Recognition of an ImmA/IrrE metallo-endopeptidase by a nanobody

A phenylalanine on a helix, within reach of all three binding loops of the starting nanobody, was the landmark of this site. It belonged to an ImmA/IrrE family metallo-endopeptidase from Gammaproteobacteria. Every structure and outcome described here was computed, and none was measured.

Target sequence: MRRRDKFMDELTTLQKILTFLAEIDIEAREAHIEQKTFLPGILIDKGKLIFDKDKMKNPGDLLHEAGHIAVTEFAARGTLSGDVYTAGHSPADEMAAIAWSWAALQFIGLPSQILFHQDGYKGASENYIETFSQGQGFGYPMLVYYGLCLAPETKEGYPSMCSWLRD

Starting nanobody: QVQLVESGGGLVQAGGSLRLSCAASRSLRAFRSVGWYRQAPGKQRELVADITSYGSTNYADSVKGRFTIARDNAKNTAYLQMNSLKPEDTAVYYCNAKRWTSRGTDLWGQGTQVTVSS

Here is the predicted structure of the unmutated complex.
């Protein structure tokens, strides 16, 4: 693949993700980010995504961060800012956000490596691709409990969604 | 801002067919589902058929086997094929779209009249 073709593929991926986020009412705004961020070029500001095209390395990280917004209760969503791990999201919230982002990836129709890329998940990306692709992923029970999807064994169950945003 | 525009209604003899169209001003993927309701004079509005973004369909018992709902995401349009029409199918047919967010209200078209003569 030529350098130019790979660059155009990255722009197409980002555009598909941004289109999806707009369709489900998660705000995402391009801006210059001065501070260092845990995920390169991405932060959450009061329940909205901010991304910096020049600093962002993996556009799939937008889906991961959108997952944290999505699994936060509506009443608390407007106070979610910065690094969600230091802002009080638990391991259970992380698992739910990952399950949500996998469902979003499937809905958009993007390759698994866009979300579970080699730079993330403490090296577990290949394992996550395998387990989620086989229907043995984690975190979806939280999404069922929140009313965002049905159990996987049901008609239109996870990774199909009933709602994208937790009440 | 977002609009649903119905077309394809009219007058038809019993046993005939019509196809309703619902053109959306944005991607149908922005909606959890799209479908039709109908309201006859003096009656409450009732669901006729809907289809989810994942392709699952639901039909009122009174139209099963006669009506078929489909969606064309490339044209941002949903279709209701109505066969074997009966006088009791006479109503105003409204396109409806359900948002993904639980806090949004449904979107409605302006309605198209279907009249089935005996």
């Amino acid at each position: 693949m030529r350098r130019r073709d790979k660059f155009m593929d990255e722009l197409t991926t980002l555009q598909k993700i941004l289109t999806f986020l707009a369709e489900i009412d998660i705000e995402a705004r391009e801006a210059h980010i001065e501070q260092k961020t845990f995920l390169p070029g991405i932060l959450i500001d009061k329940g909205k995504l901010i991304f910096d095209k020049d600093k962002m390395k993996n556009p799939g990280d937008l889906l991961h961060e959108a997952g944290h917004i999505a699994v936060t209760e509506f009443a608390a969503r407007g106070t979610l800012s910065g690094d969600v791990y230091t802002a009080g999201h638990s391991p259970a919230d992380e698992m739910a956000a990952i399950a949500w982002s996998w469902a979003a990836l499937q809905f958009i129709g993007l390759p698994s490596q866009i979300l579970f890329h080699q730079d993330g998940y403490k090296g577990a990306s290949e394992n996550y691709i395998e387990t989620f692709s086989q229907g043995q992923g984690f975190g979806y029970p939280m999404l069922v409990y929140y009313g965002l999807c049905l159990a996987p064994e049901t008609k239109e169950g996870y990774p199909s969604m009933c709602s994208w945003l937790r009440d | 801002q977002v609009q649903l525009v119905e077309s394809g209604g009219g007058l038809v003899q019993a046993g005939g067919s019509l196809r309703l169209s619902c053109a959306a001003s944005r991607s149908l993927r922005a909606f959890r589902s799209v479908g039709w309701y109908r309201q006859a004079p003096g009656k409450q509005r009732e669901l006729v058929a809907d289809i989810t973004s994942y392709g699952s369909t639901n039909y009122a018992d009174s139209v099963k086997g006669r009506f078929t709902i489909a969606r064309d995401n490339a044209k941002n349009t949903a279709y209701l094929q109505m066969n074997s029409l009966k006088p009791e199918d006479t109503a105003v047919y409204y396109c409806n779209a359900k948002r993904w967010t639980s806090r949004g209200t449904d979107l409605w078209g302006q309605g198209t009249q279907v009249t089935v003569s005996s």

Residues were numbered sequentially along each chain, with no antibody scheme, making the phenylalanine target F107. All mutations were in the nanobody, and each mutant was compared with the parent sequence, the best design up to that point.

Y54G removed a CDR2 tyrosine that lay against target F107, E156 and S160 and hydrogen-bonded to the M161 backbone. The result was a predicted loss. The nanobody bound in a different pose, with its G54 making a backbone-to-backbone hydrogen bond to target E23, which suggested that the tyrosine had helped locate the loop.

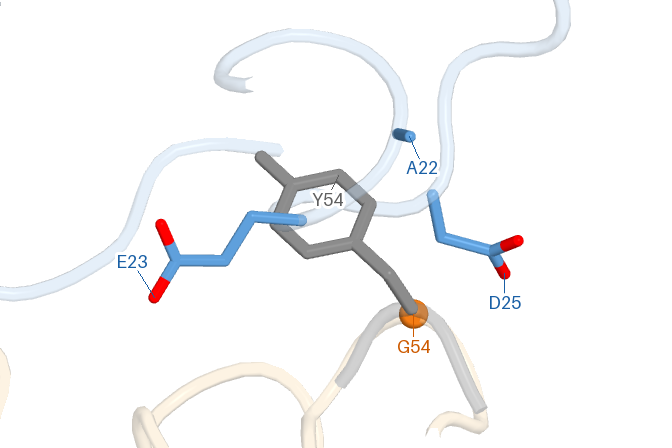
Y54G near target A22, E23 and D25, with the old side chain gray, the new residue orange and target residues blue. Each close-up shows one of several predicted models, with close polar atoms joined by dashes; the discussion ignores those that don't recur across predictions.

Y54L put a branched aliphatic side chain in place of the same ring between target F107 and S160. This brought a large predicted loss, and no binding mode could be assigned reliably. Hydrophobicity alone was apparently not enough, since leucine has neither the flat face nor the hydroxyl of tyrosine. The contacts did not explain why it fared worse than glycine.

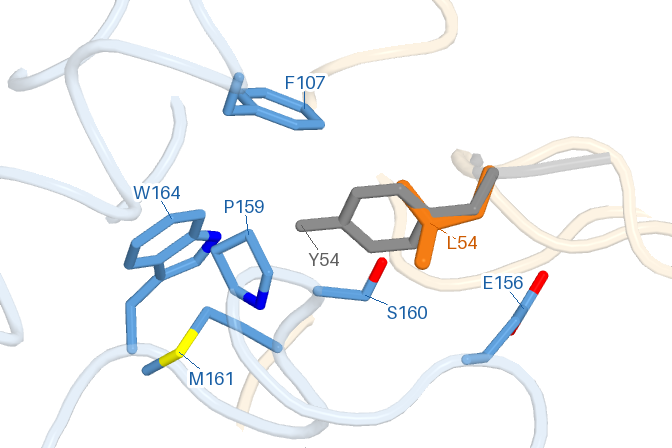
Y54L among target F107, E156, S160 and M161.

R29W replaced a CDR1 arginine that rested on target F107 and hydrogen-bonded to its backbone. It gave a predicted gain and became the parent sequence. The tryptophan reached target K16, T19, F20, F107 and I108, and its broad indole probably suited this largely nonpolar helical surface better than a charged group had. Nanobody F31 and R99 also engaged target E23, the latter through a salt bridge, while T52 and S56 gave up contacts with target E156.

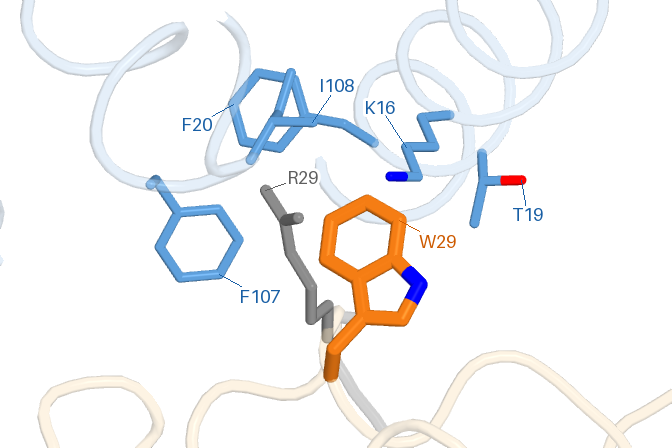
R29W beside target K16, T19, F20, F107 and I108.

R32S+Y54L+R99K altered an arginine that grazed target C162, the tyrosine on target F107, and the CDR3 arginine paired with target E23. A large predicted loss followed, with no dependable pose. Y54L had been damaging alone and might have sufficed here.

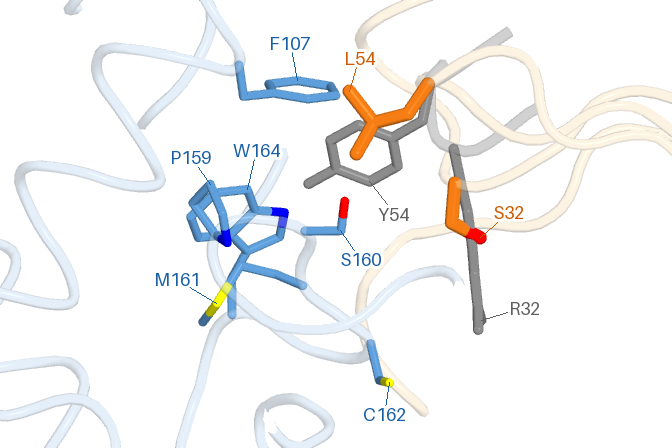
Y54L and R32S near target F107, S160, M161 and C162.

A30S added a hydroxyl to a CDR1 alanine lying against target E23. The mutant showed a predicted loss. The serine hydrogen-bonded to that glutamate, but the pose shifted. Nanobody R26 took over the salt bridge from R99, and T52 and Y54 reached target E156, while W29 left target K16 and F31 left target E23. The new contacts seemingly did not repay the lost CDR1 packing.

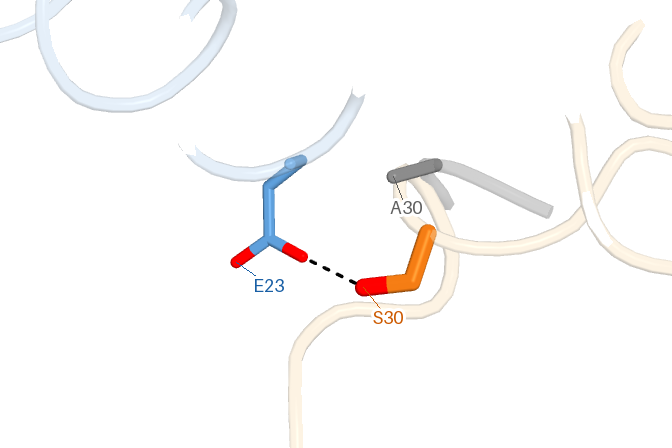
A30S beside target E23.

T101S removed a methyl group from a CDR3 threonine that only brushed target E23 and D25. This was a predicted gain, and the mutation was carried forward. The serine hydrogen-bonded to target D25 and made a backbone-to-backbone bond with E23. Without the branch, the loop could probably settle closer to these acidic residues.

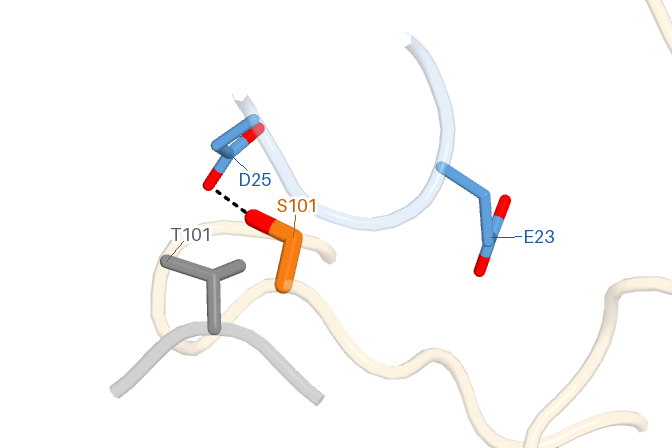
T101S beside target E23 and D25.

F31W+R32Y+Y54L changed the phenylalanine on target E23, the arginine now bonded to the target C162 backbone, and the tyrosine on target F107. The predicted loss was large, and the nanobody's placement became uncertain. With Y54L present again, the two new aromatic residues could not be judged separately.

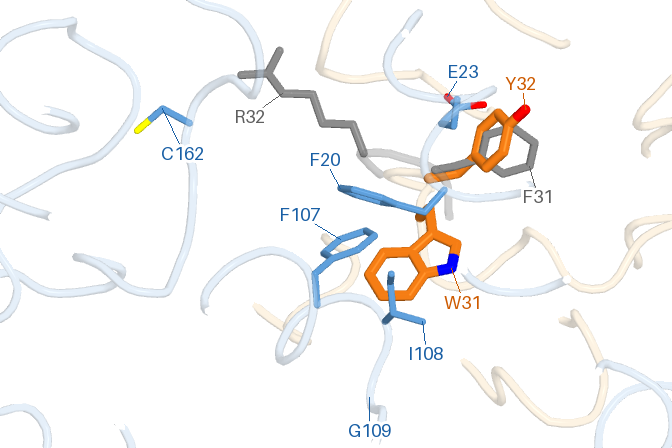
F31W and R32Y near target F20, E23, F107 and C162.

S56Y enlarged a CDR2 serine that hydrogen-bonded to target E156. It produced a predicted loss. The tyrosine leaned on the glutamate without that bond, and ring packing was probably a poor substitute for a small hydroxyl placed beside a carboxylate.

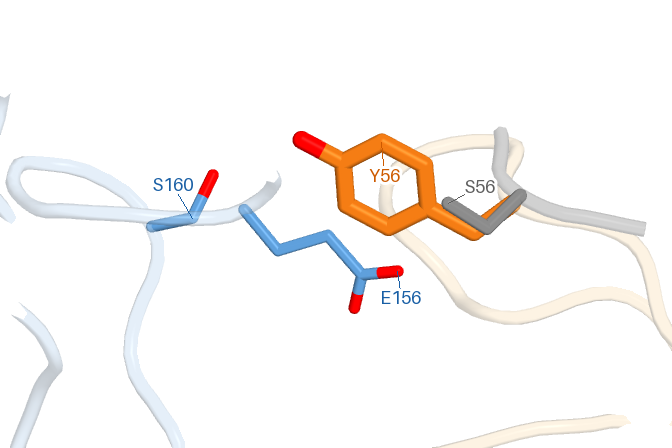
S56Y beside target E156 and S160.

S53R introduced a long, charged side chain where a CDR2 serine sat against target F107. The outcome was a large predicted loss. The arginine still touched F107 and bonded to its backbone, and CDR2 gained contacts with target E156. However, nanobody W29 lost target K16, while F31 lost its packing and W100 its backbone bond at target E23. Accommodating the extra bulk seemed to loosen the other loops.

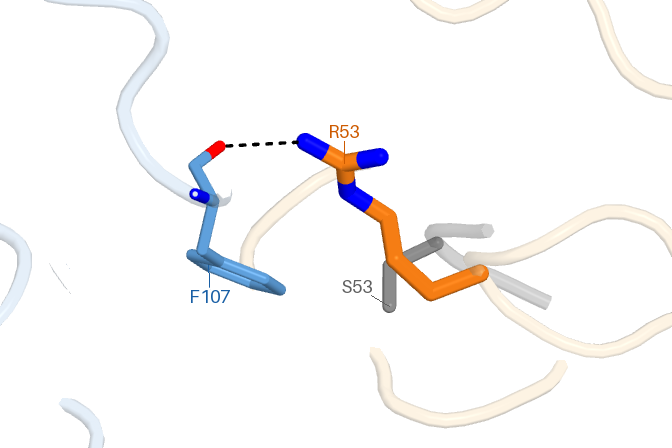
S53R beside target F107.

T52Y placed a ring at a CDR2 threonine in marginal contact with target E156. It too caused a large predicted loss, leaving no well-defined complex. The threonine's slight contact did not explain this, although there may have been too little room for tyrosine.

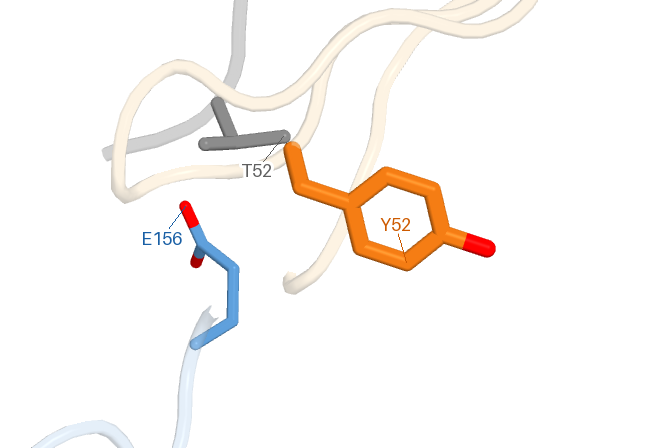
T52Y beside target E156.

A30H+S53L+S101R enlarged the alanine on target E23, the serine on target F107, and the serine bonded to target E23 and D25. Together they gave a large predicted loss and no reliable pose. Crowding was plausible, but could not be traced to any one mutation.

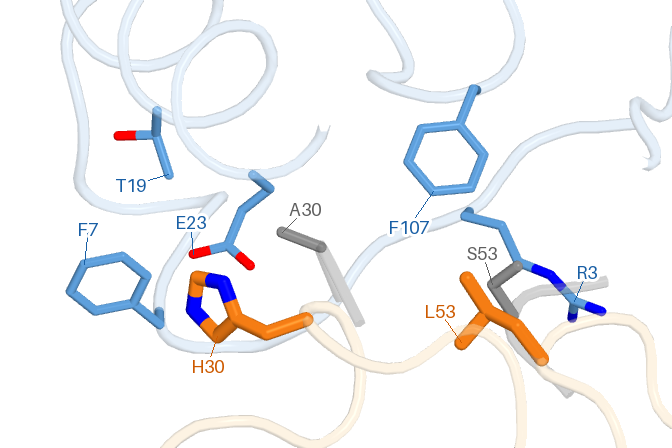
A30H and S53L near target T19, E23 and F107.

F31H+Y54M+W100I exchanged an aromatic residue in each loop. F31 had touched target E23, Y54 had joined target F107 to the S160 region, and W100 had lain against target E23, I24, F107 and W164. A large predicted loss resulted, without a convincing binding mode. The combined removal of aromatic surface was a likely cause.

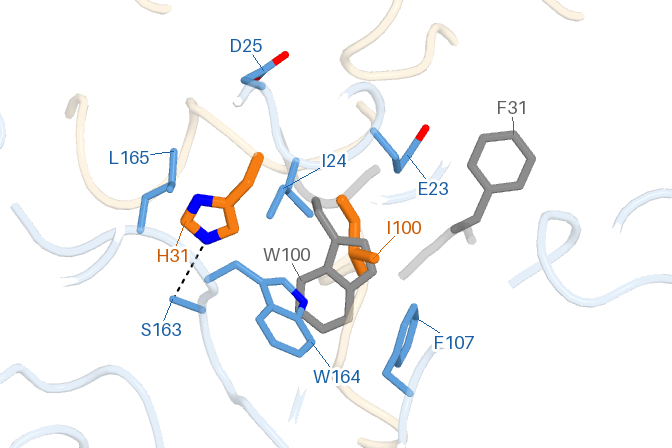
W100I and F31H near target E23, I24, F107 and W164.

S101N substituted an amide for the serine bonded to target E23 and D25. This modest change gave a large predicted loss. Asparagine made neither bond and only skimmed D25. In the shifted pose, nanobody W29 left target K16, and A30 and F31 left target E23, although R26, R32 and T52 found contacts with target E23, C162 and E156, respectively. Like threonine, asparagine was apparently too bulky to fit as serine did.

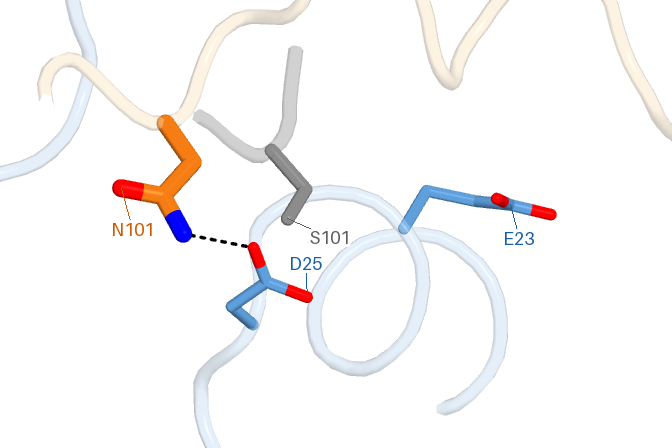
S101N beside target E23 and D25.

W29R+R99H+R103G replaced the tryptophan spanning the target helices, the arginine paired with target E23, and a CDR3 arginine with no consistent partner. The mutant suffered a large predicted loss and could not be placed with confidence. Reversing R29W probably contributed, though the other mutations may have added to the damage.

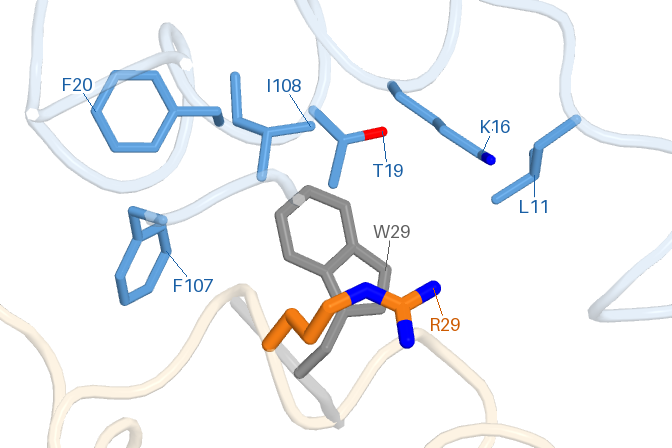
W29R among target K16, T19, F20, F107 and I108.

S27H+S53A+S102L changed a serine in each loop: one just reaching target T19, one against target F107, and one at the edge of target D25. The combination gave a predicted gain and became the parent sequence. The histidine packed against T19, the alanine stayed on F107, and the leucine remained barely in contact with D25. Nanobody T52 also regained its hydrogen bond to target E156. Added packing at position 27 and a small nonpolar group at 53 were both plausible benefits, but neither was tested alone.

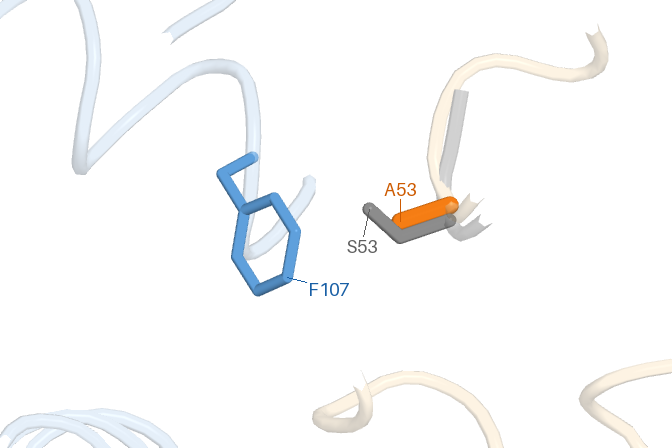
S53A beside target F107.

Y54M+R99N+W100Y altered the tyrosine and tryptophan that shared target F107, along with an arginine by then only brushing target E23. The result was a large predicted loss, with no trustworthy pose. Methionine and the smaller ring probably could not reproduce the original packing, although the individual effects were unresolved.

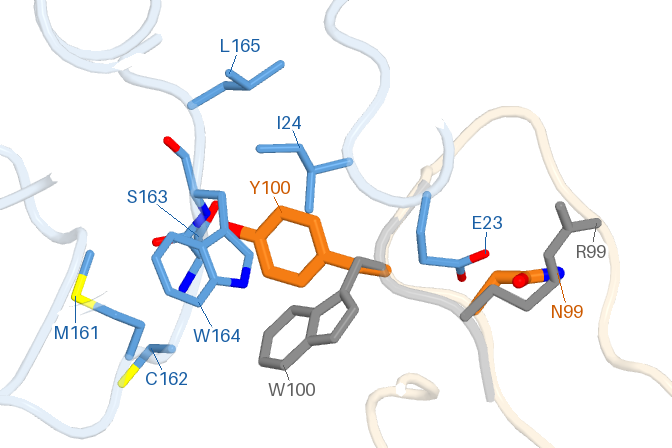
W100Y and R99N near target E23, I24, C162 and W164.

The best design overall was R29W+T101S+S27H+S53A+S102L, which had a confidently modelled interface and a large predicted gain over the start.

Final nanobody: QVQLVESGGGLVQAGGSLRLSCAASRHLWAFRSVGWYRQAPGKQRELVADITAYGSTNYADSVKGRFTIARDNAKNTAYLQMNSLKPEDTAVYYCNAKRWSLRGTDLWGQGTQVTVSS

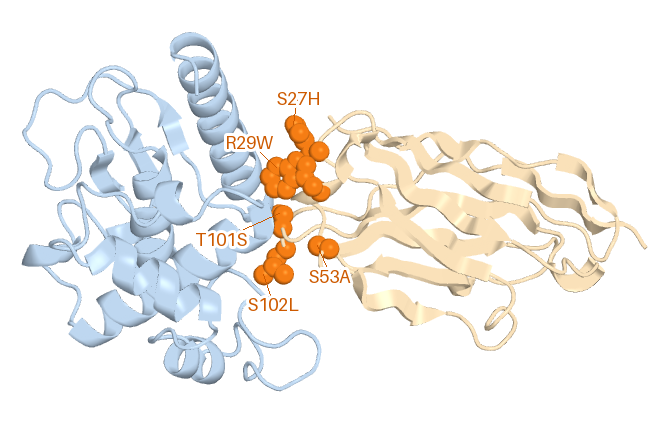
The final complex, with the target pale blue, the nanobody pale orange and side chains that differ from the start as orange spheres.

The predictions favored a binder that surrounded target F107 with large aromatic side chains from all three loops. Nanobody W29 extended toward target F20 and I108, Y54 toward target S160 and the M161 backbone, and W100 toward target I24 and W164. Single mutations supported the first two, whereas W100 was changed only in combinations.

Around these rings, small residues were favored: alanine at nanobody position 30, alanine or serine at 53, T52 and S56 offering hydroxyls to target E156, and S101 bonding to target E23 and D25. The changes to avoid were replacing the aromatic anchors, enlarging their small neighbors, and gaining a local hydrogen bond at the cost of CDR1 packing against target K16 and E23.